Biochemist: How does a nanobody grip a surface that mixes oily side chains, charges and exposed backbone groups that would otherwise bond to water? Our target is a bacterial elongation factor EFG domain-containing protein.

The target sequence is: MGAQLIEPIMHVDVFTPDDHVGDVIGDLNRRRGMIKDQMAGATGVRIKGDVPLSEMFGYIGSLRTMTSGRGQFSMEFSHYMPCPQNVAEQVIADVKEANKK

The starting nanobody is: QVQLQESGGGLVQAGGSLRLSCAGSGRTSSVSAMAWFRQAPGKEREFVSSITLDDGTTVYRDSVKGRFTIARDNAANAVYLQMNSLKPEDTAVYYCAAFIRGSPLSYWGQGTQVTVSS

In silico complex, binder last:
């Protein structure tokens, strides 16, 4: 029982019509995602990225808004990843502060 | 900040069922997702299932799809893992975890033992 520095990274696979690709990529980037692949098909574009599980909060609503209800996604567990350095430094500081109390 | 307590583990014969529960307390309003992981002796901890608390999006490890179901109870600040058609390979300590939006911190329970005999 306790806090740990473990961040599950999800493989996220998003389908969108062509005219919303920029918005979808921008949103995934804002969620600390890393775009891995982008594949055009007959009916739209499939975008693959790695996104922390904690940042997938509210994604269905955002995707539907960005794509006017036409976007779809799936996700699966990929791996654990070390947190970004600036986030790790903040977490370490917060834990030290909590321990003093 | 978030305390998690698992329950529902035990000994069961292959083909049987168990339902695991994870009750959350403390500052649960910041939790964006909850998940189950498991660890068998001599093996690395592995992902089993997750649920995103705002919209209920679920994810399952391939080997448990169709047999395990994760569900949430918003009123109780709890998640459950219904495990059906259990196999000896499912034997492990099952851990509940909670993840905080915008943070790499995760909170873990102490685990509950699941043993599936052949």
């Amino acid at each position: 029982m306790g806090a740990q520095l473990i961040e599950p990274i999800m493989h996220v696979d998003v389908f969108t019509p062509d005219d919303h690709v920029g918005d979808v990529i921008g949103d995934l980037n804002r969620r600390r995602g890393m775009i891995k692949d982008q594949m055009a098909g007959a009916t739209g574009v499939r975008i693959k990225g790695d996104v922390p599980l904690s940042e997938m909060f509210g994604y269905i609503g955002s995707l539907r808004t960005m794509t006017s209800g036409r976007g779809q996604f799936s996700m699966e567990f990929s791996h654990y990843m070390p947190c970004p350095q600036n986030v790790a430094e903040q977490v370490i500081a917060d834990v030290k502060e909590a321990n003093k109390k | 900040q978030v305390q998690l307590q698992e329950s529902g583990g035990g000994l069961v014969q292959a083909g049987g069922s168990l339902r695991l529960s994870c009750a959350g307390s403390g500052r649960t309003s910041s939790v964006s997702a909850m998940a189950w992981f498991r660890q068998a002796p001599g093996k690395e901890r592995e992902f089993v299932s997750s649920i995103t608390l705002d919209d209920g999006t679920t994810v399952y490890r391939d080997s448990v799809k169709g047999r395990f179901t994760i569900a949430r109870d918003n009123a109780a600040n709890a998640v459950y893992l219904q495990m059906n058609s259990l196999k000896p390979e499912d034997t492990a300590v099952y851990y509940c975890a909670a993840f905080i939006r915008g943070s790499p911190l995760s909170y873990w329970g102490q685990g509950t033992q699941v043993t599936v005999s052949s």

Structural biologist: It has to repay the cost of displacing that water through packing and hydrogen bonds. All structures and outcomes here are computed, not measured, and real binding may differ. Numbering runs sequentially along each chain, without an antibody scheme.

Biochemist: Would L105P, in CDR3, outcompete the starting design?

Structural biologist: Plausibly not; they are predicted to be evenly matched. Proline rests against the target's Leu5 and Val91 as leucine does. The binder's Ser106 loses a hydrogen bond to the target's Gln4 backbone, at no evident cost. The starting design remains the current lead.

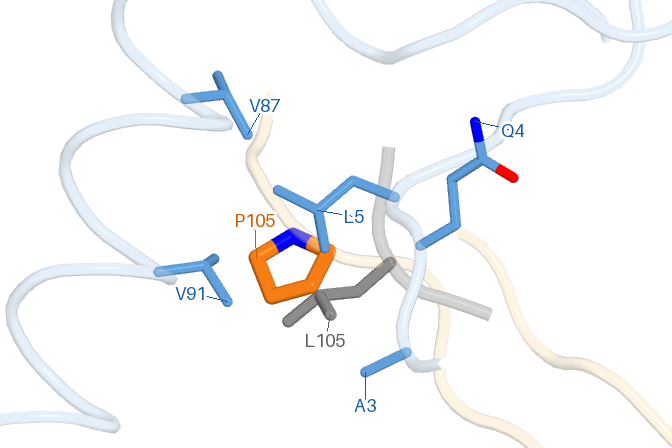
L105P is shown near target Leu5 and Val91, with the old side chain gray, the new one orange and target residues blue. Here and below, any dashes link polar atoms that lie close in one sampled model; the text goes by what most predictions agree on, which may be fewer bonds.

Biochemist: Is D54V+S106Q predicted to improve on the current lead?

Structural biologist: No, they are roughly equal, so neither mutation stays. In CDR2, Val54 still meets target Phe57 but cannot make aspartate's hydrogen bond to the Gly58 backbone. In CDR3, Gln106 keeps a bond to the target's Ile6 backbone and loses those to Gln4. A new backbone bond from binder Ser103 to target Ser54 may compensate.

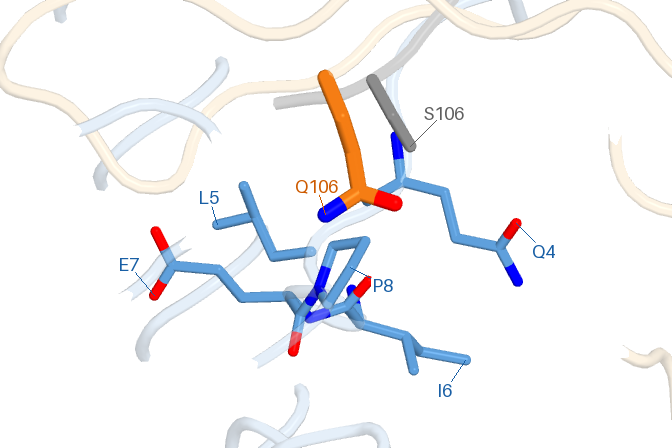
S106Q is shown beside target Gln4, Ile6 and Pro8.

Biochemist: Does P104Q gain or lose affinity?

Structural biologist: It gains predicted affinity and becomes the current lead. This CDR3 residue keeps touching target Glu7 while trading Cys83 and Val87 for Leu5, and binder Leu105 now reaches target Ile92. Removing proline frees the backbone and restores an amide hydrogen, which may help the loop settle.

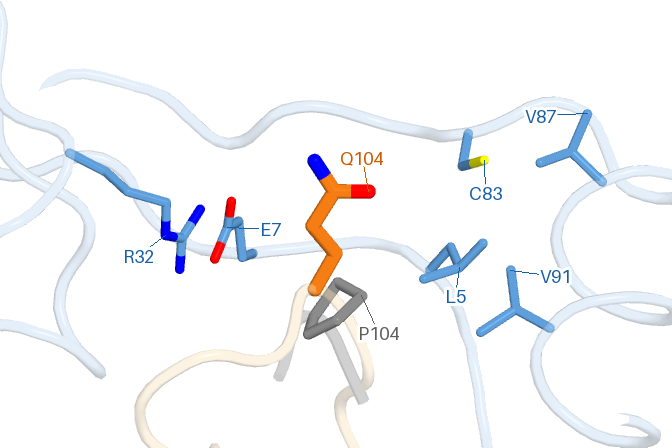
P104Q is shown among target Leu5, Glu7, Cys83 and Val87.

Biochemist: True or false: the I100R candidate binds less tightly than the current lead.

Structural biologist: False; modelled binding is roughly equal, and isoleucine stays. This CDR3 position bonds to target Ser54 through its backbone, which arginine supplies equally well.

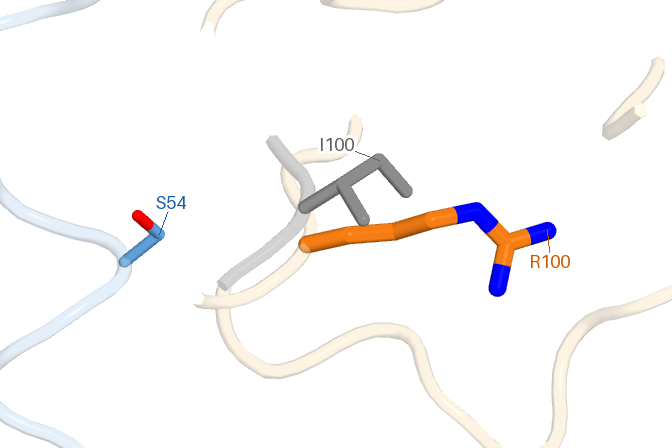
I100R is shown next to target Ser54.

Biochemist: Is D54N+T57L an improvement?

Structural biologist: Yes, a predicted improvement, and both CDR2 mutations carry forward. Thr57 only grazes the target's Ile60, Phe73 and Met75, whereas leucine nestles against them, plausibly burying more of that oily patch. Asn54 retains the contact with target Phe57 and the bond to Gly58. This pair alone cannot tell us which mutation matters.

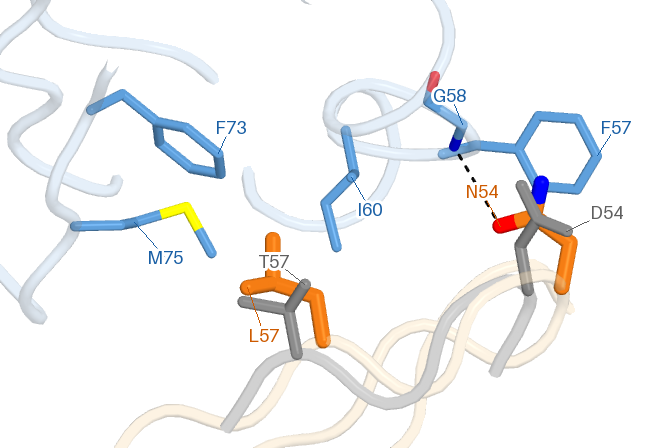
D54N+T57L is shown with target Phe57, Gly58, Ile60, Phe73 and Met75.

Biochemist: Does binding rise after F99W+S106H?

Structural biologist: No, predicted binding falls sharply, and the pair is dropped. In the current lead's CDR3, Phe99 sits against target Pro8, Leu53 and Ser54, while Ser106 bonds to the backbone of target Gln4 and Ile6. The candidate cannot be placed reliably on the target, so crowding by the larger rings is only a guess, and neither mutation can be singled out.

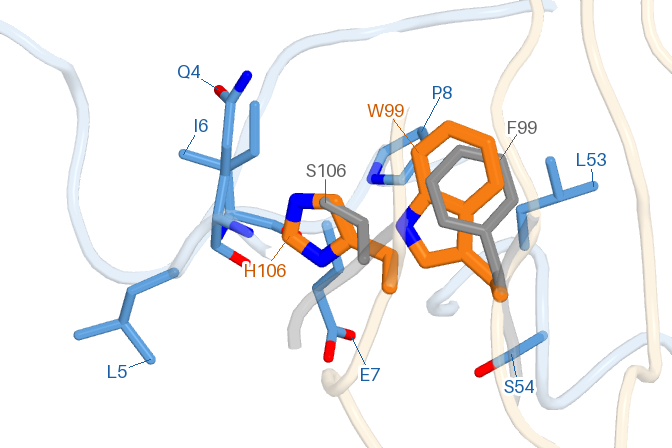
F99W+S106H is laid onto the earlier design's pose, near target Gln4, Ile6, Pro8 and Leu53.

Biochemist: Would I100Y+Y107Q outcompete the current lead?

Structural biologist: Plausibly not; the prediction has them level, so the lead stands. Tyr100 preserves the backbone bond to target Ser54, and Gln107, also in CDR3, touches target Ala3 as tyrosine does. That contact apparently needs no aromatic ring.

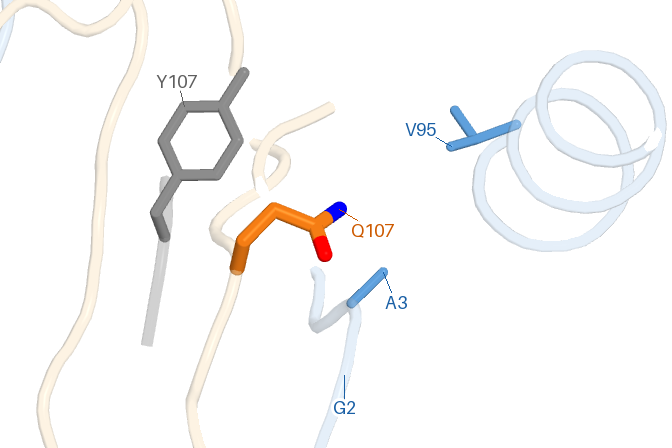
Y107Q is shown near target Gly2, Ala3 and Val95.

Biochemist: Is S106L predicted to be an improvement?

Structural biologist: No, a large step backward, so serine stays. Leucine lacks the hydroxyl that bonds to the backbone of target Gln4 and Ile6, and might leave those polar groups without partners. That is an inference, since no trustworthy bound arrangement emerges.

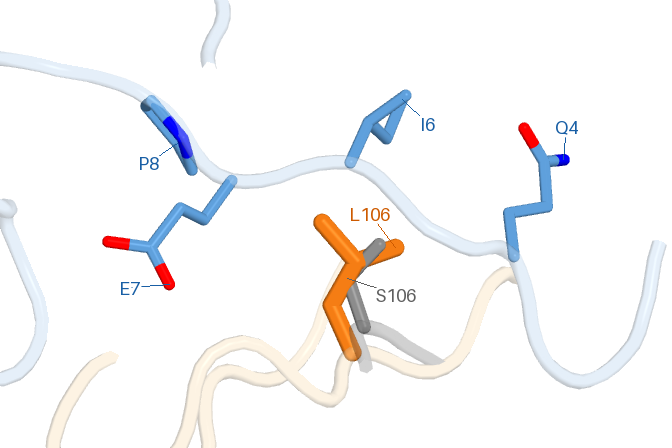
S106L is overlaid on the earlier design's pose, beside target Gln4, Ile6, Glu7 and Pro8.

Biochemist: Explain whether S32Q+T52M gains or loses affinity.

Structural biologist: It loses computed affinity and is set aside. In CDR1, Gln32 still touches target Phe57 but gives up serine's bond to the target's Ser54 backbone. In CDR2, Met52 extends threonine's packing from target Met56 to Leu53 and Phe57, while binder Asn54 loses its bond to target Gly58. The lost bonds may outweigh the added packing, though either mutation could be responsible.

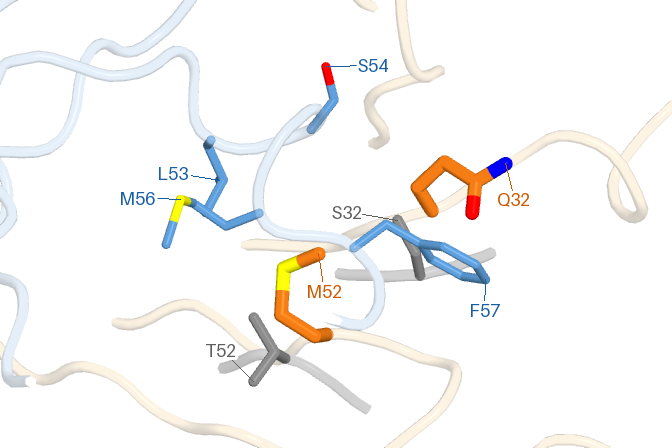
S32Q+T52M is shown with target Leu53, Ser54, Met56 and Phe57.

Biochemist: True or false: I100M weakens binding.

Structural biologist: False; expected binding is about the same, and the lead is unchanged. Methionine makes the same backbone bond to target Ser54, again suggesting that the side chain matters little here.

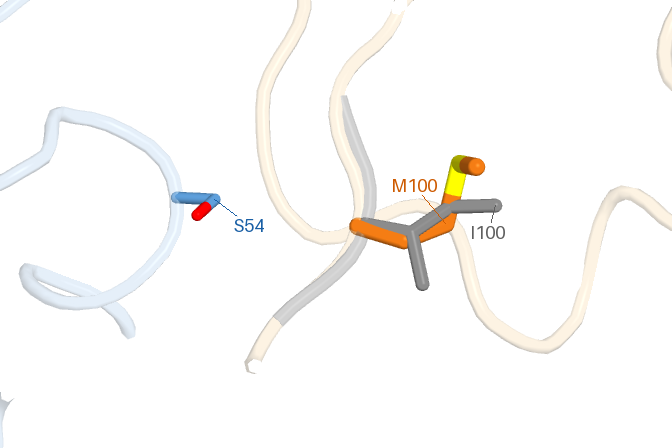
I100M is shown beside target Ser54.

Biochemist: Is S106E an improvement over the current lead?

Structural biologist: No, it is predicted to be far worse and is discarded. Glutamate keeps the backbone pairing with target Gln4 and a bond to Ile6, but loses serine's side-chain bond to Gln4. The binder's Asn54, Ile100 and Trp108 also lose their bonds to target Gly58, Ser54 and Gly2, respectively. Accommodating a carboxylate here may shift the wider interface.

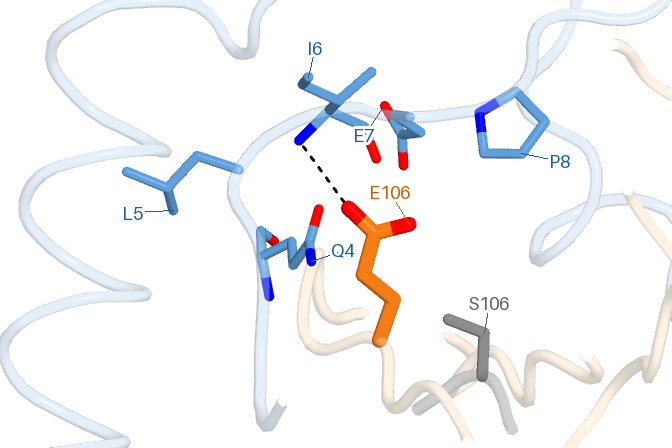
S106E is shown against target Gln4, Ile6 and Glu7.

Biochemist: Does binding rise after S32P?

Structural biologist: No, modelled binding falls, so Ser32 remains. Proline touches target Ser54 and Phe57, but the hydrogen bond to the Ser54 backbone disappears. Proline has neither a hydroxyl nor an amide hydrogen to donate, which likely explains the loss.

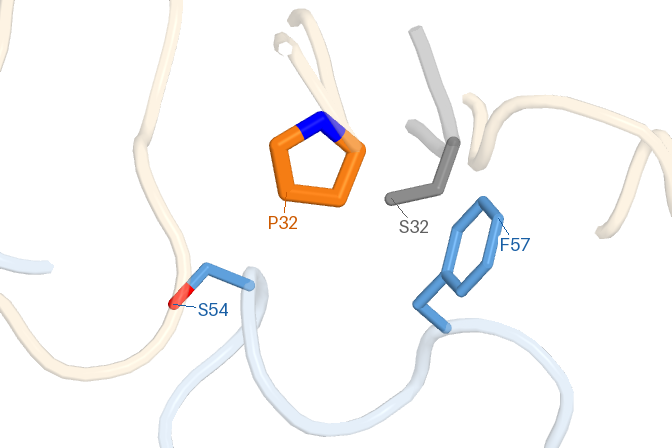
S32P is shown with target Ser54 and Phe57.

Biochemist: Would S106I outcompete the current lead?

Structural biologist: No, it is expected to lose by a wide margin, and we leave it behind. Isoleucine merely brushes the target around Gln4 and Ile6, making none of serine's hydrogen bonds. Bonds to target Ser54 and Gly58 vanish too, and new ones from binder Asp55 to the backbone of target Tyr59 and Ile60 do not rescue it. A branched hydrocarbon seems a poor partner for exposed backbone.

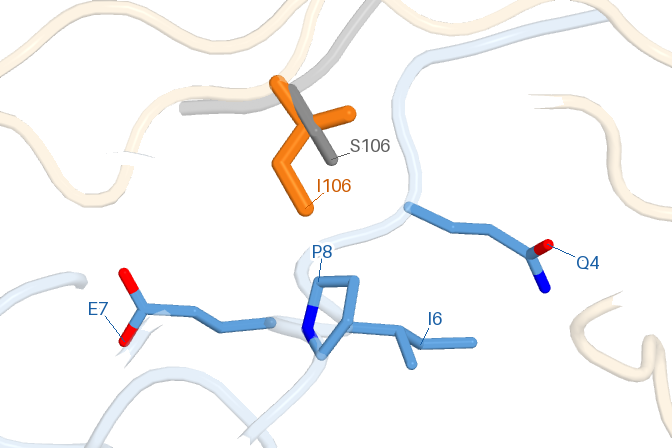
S106I is shown near target Gln4, Ile6, Glu7 and Pro8.

Biochemist: Is S32T predicted to do better than the current lead?

Structural biologist: No, roughly the same, and serine is kept. Threonine preserves both the bond to the target's Ser54 backbone and the contact with Phe57. Alongside the glutamine and proline candidates, this suggests that a small hydroxyl-bearing residue suits the position.

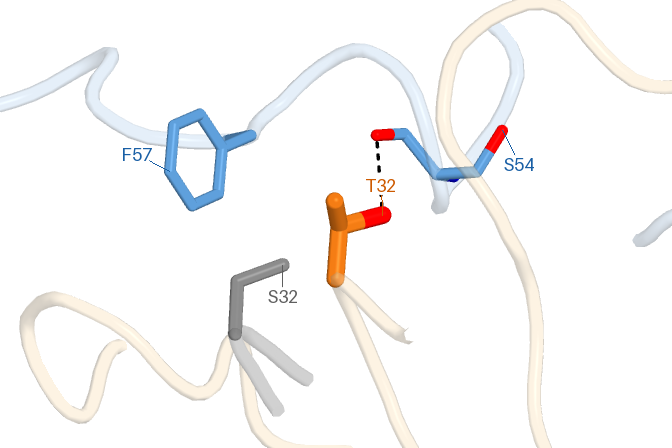
S32T is shown beside target Ser54 and Phe57.

Biochemist: Does the reversion N54D gain or lose affinity?

Structural biologist: Neither; predicted affinity is conserved, and asparagine stays. Both residues lean on target Phe57 and bond to the Gly58 backbone, so charge seems unimportant here. This also points to T57L as the source of the earlier paired gain.

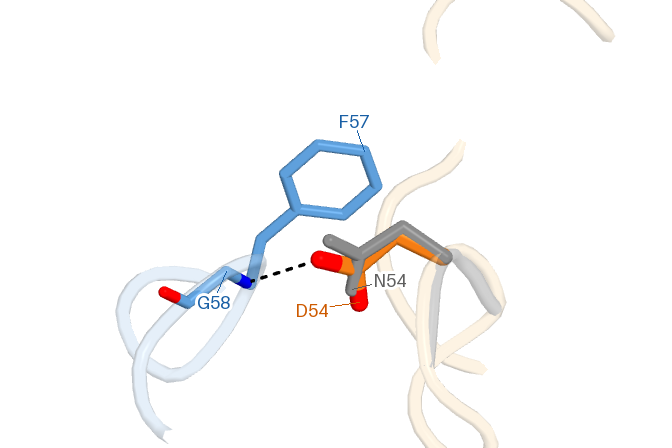
N54D is shown near target Phe57 and Gly58, with the old binder laid onto the new pose.

Biochemist: True or false: the V59W candidate binds less tightly than the current lead.

Structural biologist: False; it is predicted to bind more tightly and takes the lead. At this CDR2 position, tryptophan keeps valine's contacts with target Met10, Met75 and Glu76 and adds Phe77. In the binder's framework, Phe47 picks up target Pro8 and Met10, while Phe37 lets go of Pro8. The broad indole ring probably covers this largely hydrophobic strand surface more fully.

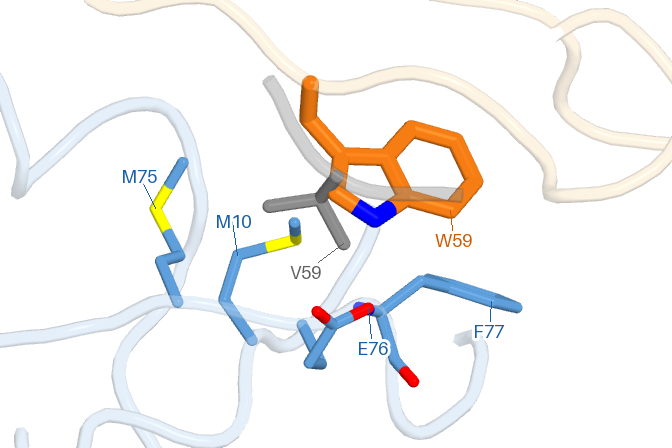
V59W is shown against target Met10, Met75, Glu76 and Phe77.

Biochemist: Is W59N an improvement on that?

Structural biologist: No, it is a predicted step backward, so tryptophan stays. Asparagine touches target Met10 and Met75 but no longer Glu76 or Phe77, and binder Phe47 loses its added contacts. Other framework contacts appear, yet a small polar amide seems a poor substitute for the ring.

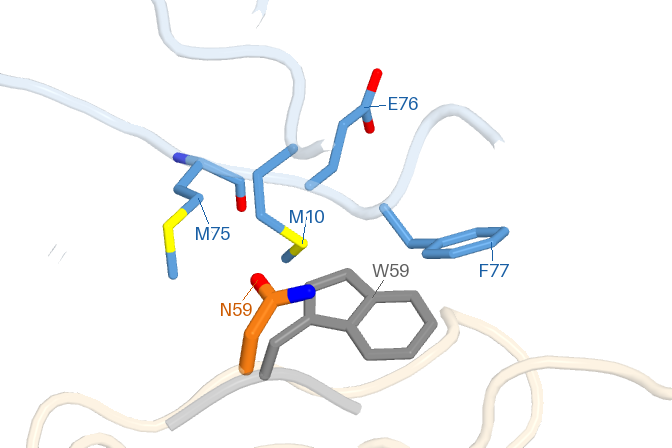
W59N is shown with target Met10, Met75, Glu76 and Phe77.

Biochemist: Does binding rise after T52I+I100R?

Structural biologist: Yes, computed binding rises, and both mutations are kept. Ile52 adds target Leu53 to threonine's contacts with Met56 and Phe57, while Arg100 holds the backbone bond to target Ser54. Since I100R alone is neutral in an earlier lead, isoleucine is the likelier contributor, though it is never tested alone. Met52 reaches the same residues in a losing pair, so those contacts do not guarantee a gain.

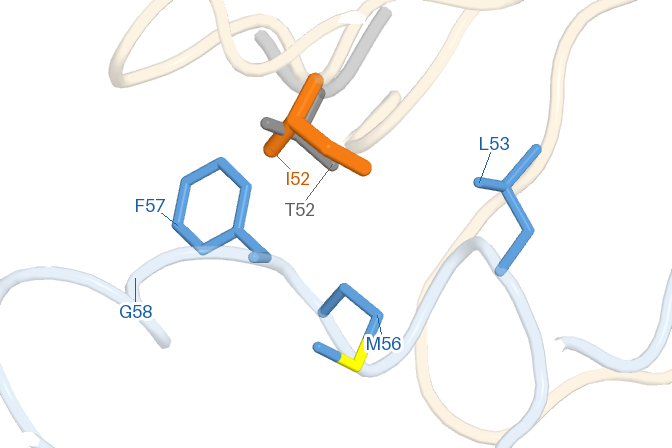
T52I is shown among target Leu53, Met56, Phe57 and Gly58.

Biochemist: Which design is best overall?

Structural biologist: That candidate, carrying T52I+D54N+T57L+V59W+I100R+P104Q. It is predicted to bind far better than the starting nanobody, with a confidently modelled interface.

Its sequence is: QVQLQESGGGLVQAGGSLRLSCAGSGRTSSVSAMAWFRQAPGKEREFVSSIILNDGLTWYRDSVKGRFTIARDNAANAVYLQMNSLKPEDTAVYYCAAFRRGSQLSYWGQGTQVTVSS

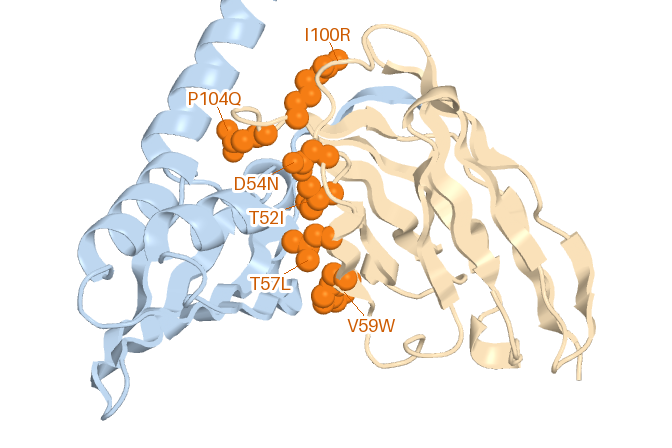
The final complex shows the target in pale blue and the binder in pale orange, with side chains that differ from the start as orange spheres.

Biochemist: So what does this target want from a binder?

Structural biologist: The predictions favor hydrophobic coverage from CDR2: Leu57 on the target's Ile60, Phe73 and Met75, Trp59 across its Met10, Met75 and Phe77, and probably Ile52 against its Leu53, Met56 and Phe57. The binder's Phe47 and Phe99 add packing around target Pro8.

They also favor hydrogen bonds to the target's backbone. Serine or threonine at binder position 32 serves target Ser54, and binder Ser106 serves target Gln4 and Ile6. Glutamine is preferred to proline at binder position 104, where its backbone pairs with target Ile6 in the final design. Binder positions 54, 100, 105 and 107 look more forgiving.

They disfavor proline at binder position 32, asparagine in place of Trp59, and above all leucine, isoleucine or glutamate at 106, along with the F99W+S106H pair. Glutamine is tolerated at 106 alongside D54V, so size alone seems not to be the obstacle; an uncharged hydrogen-bond donor looks safest there, with serine the best supported.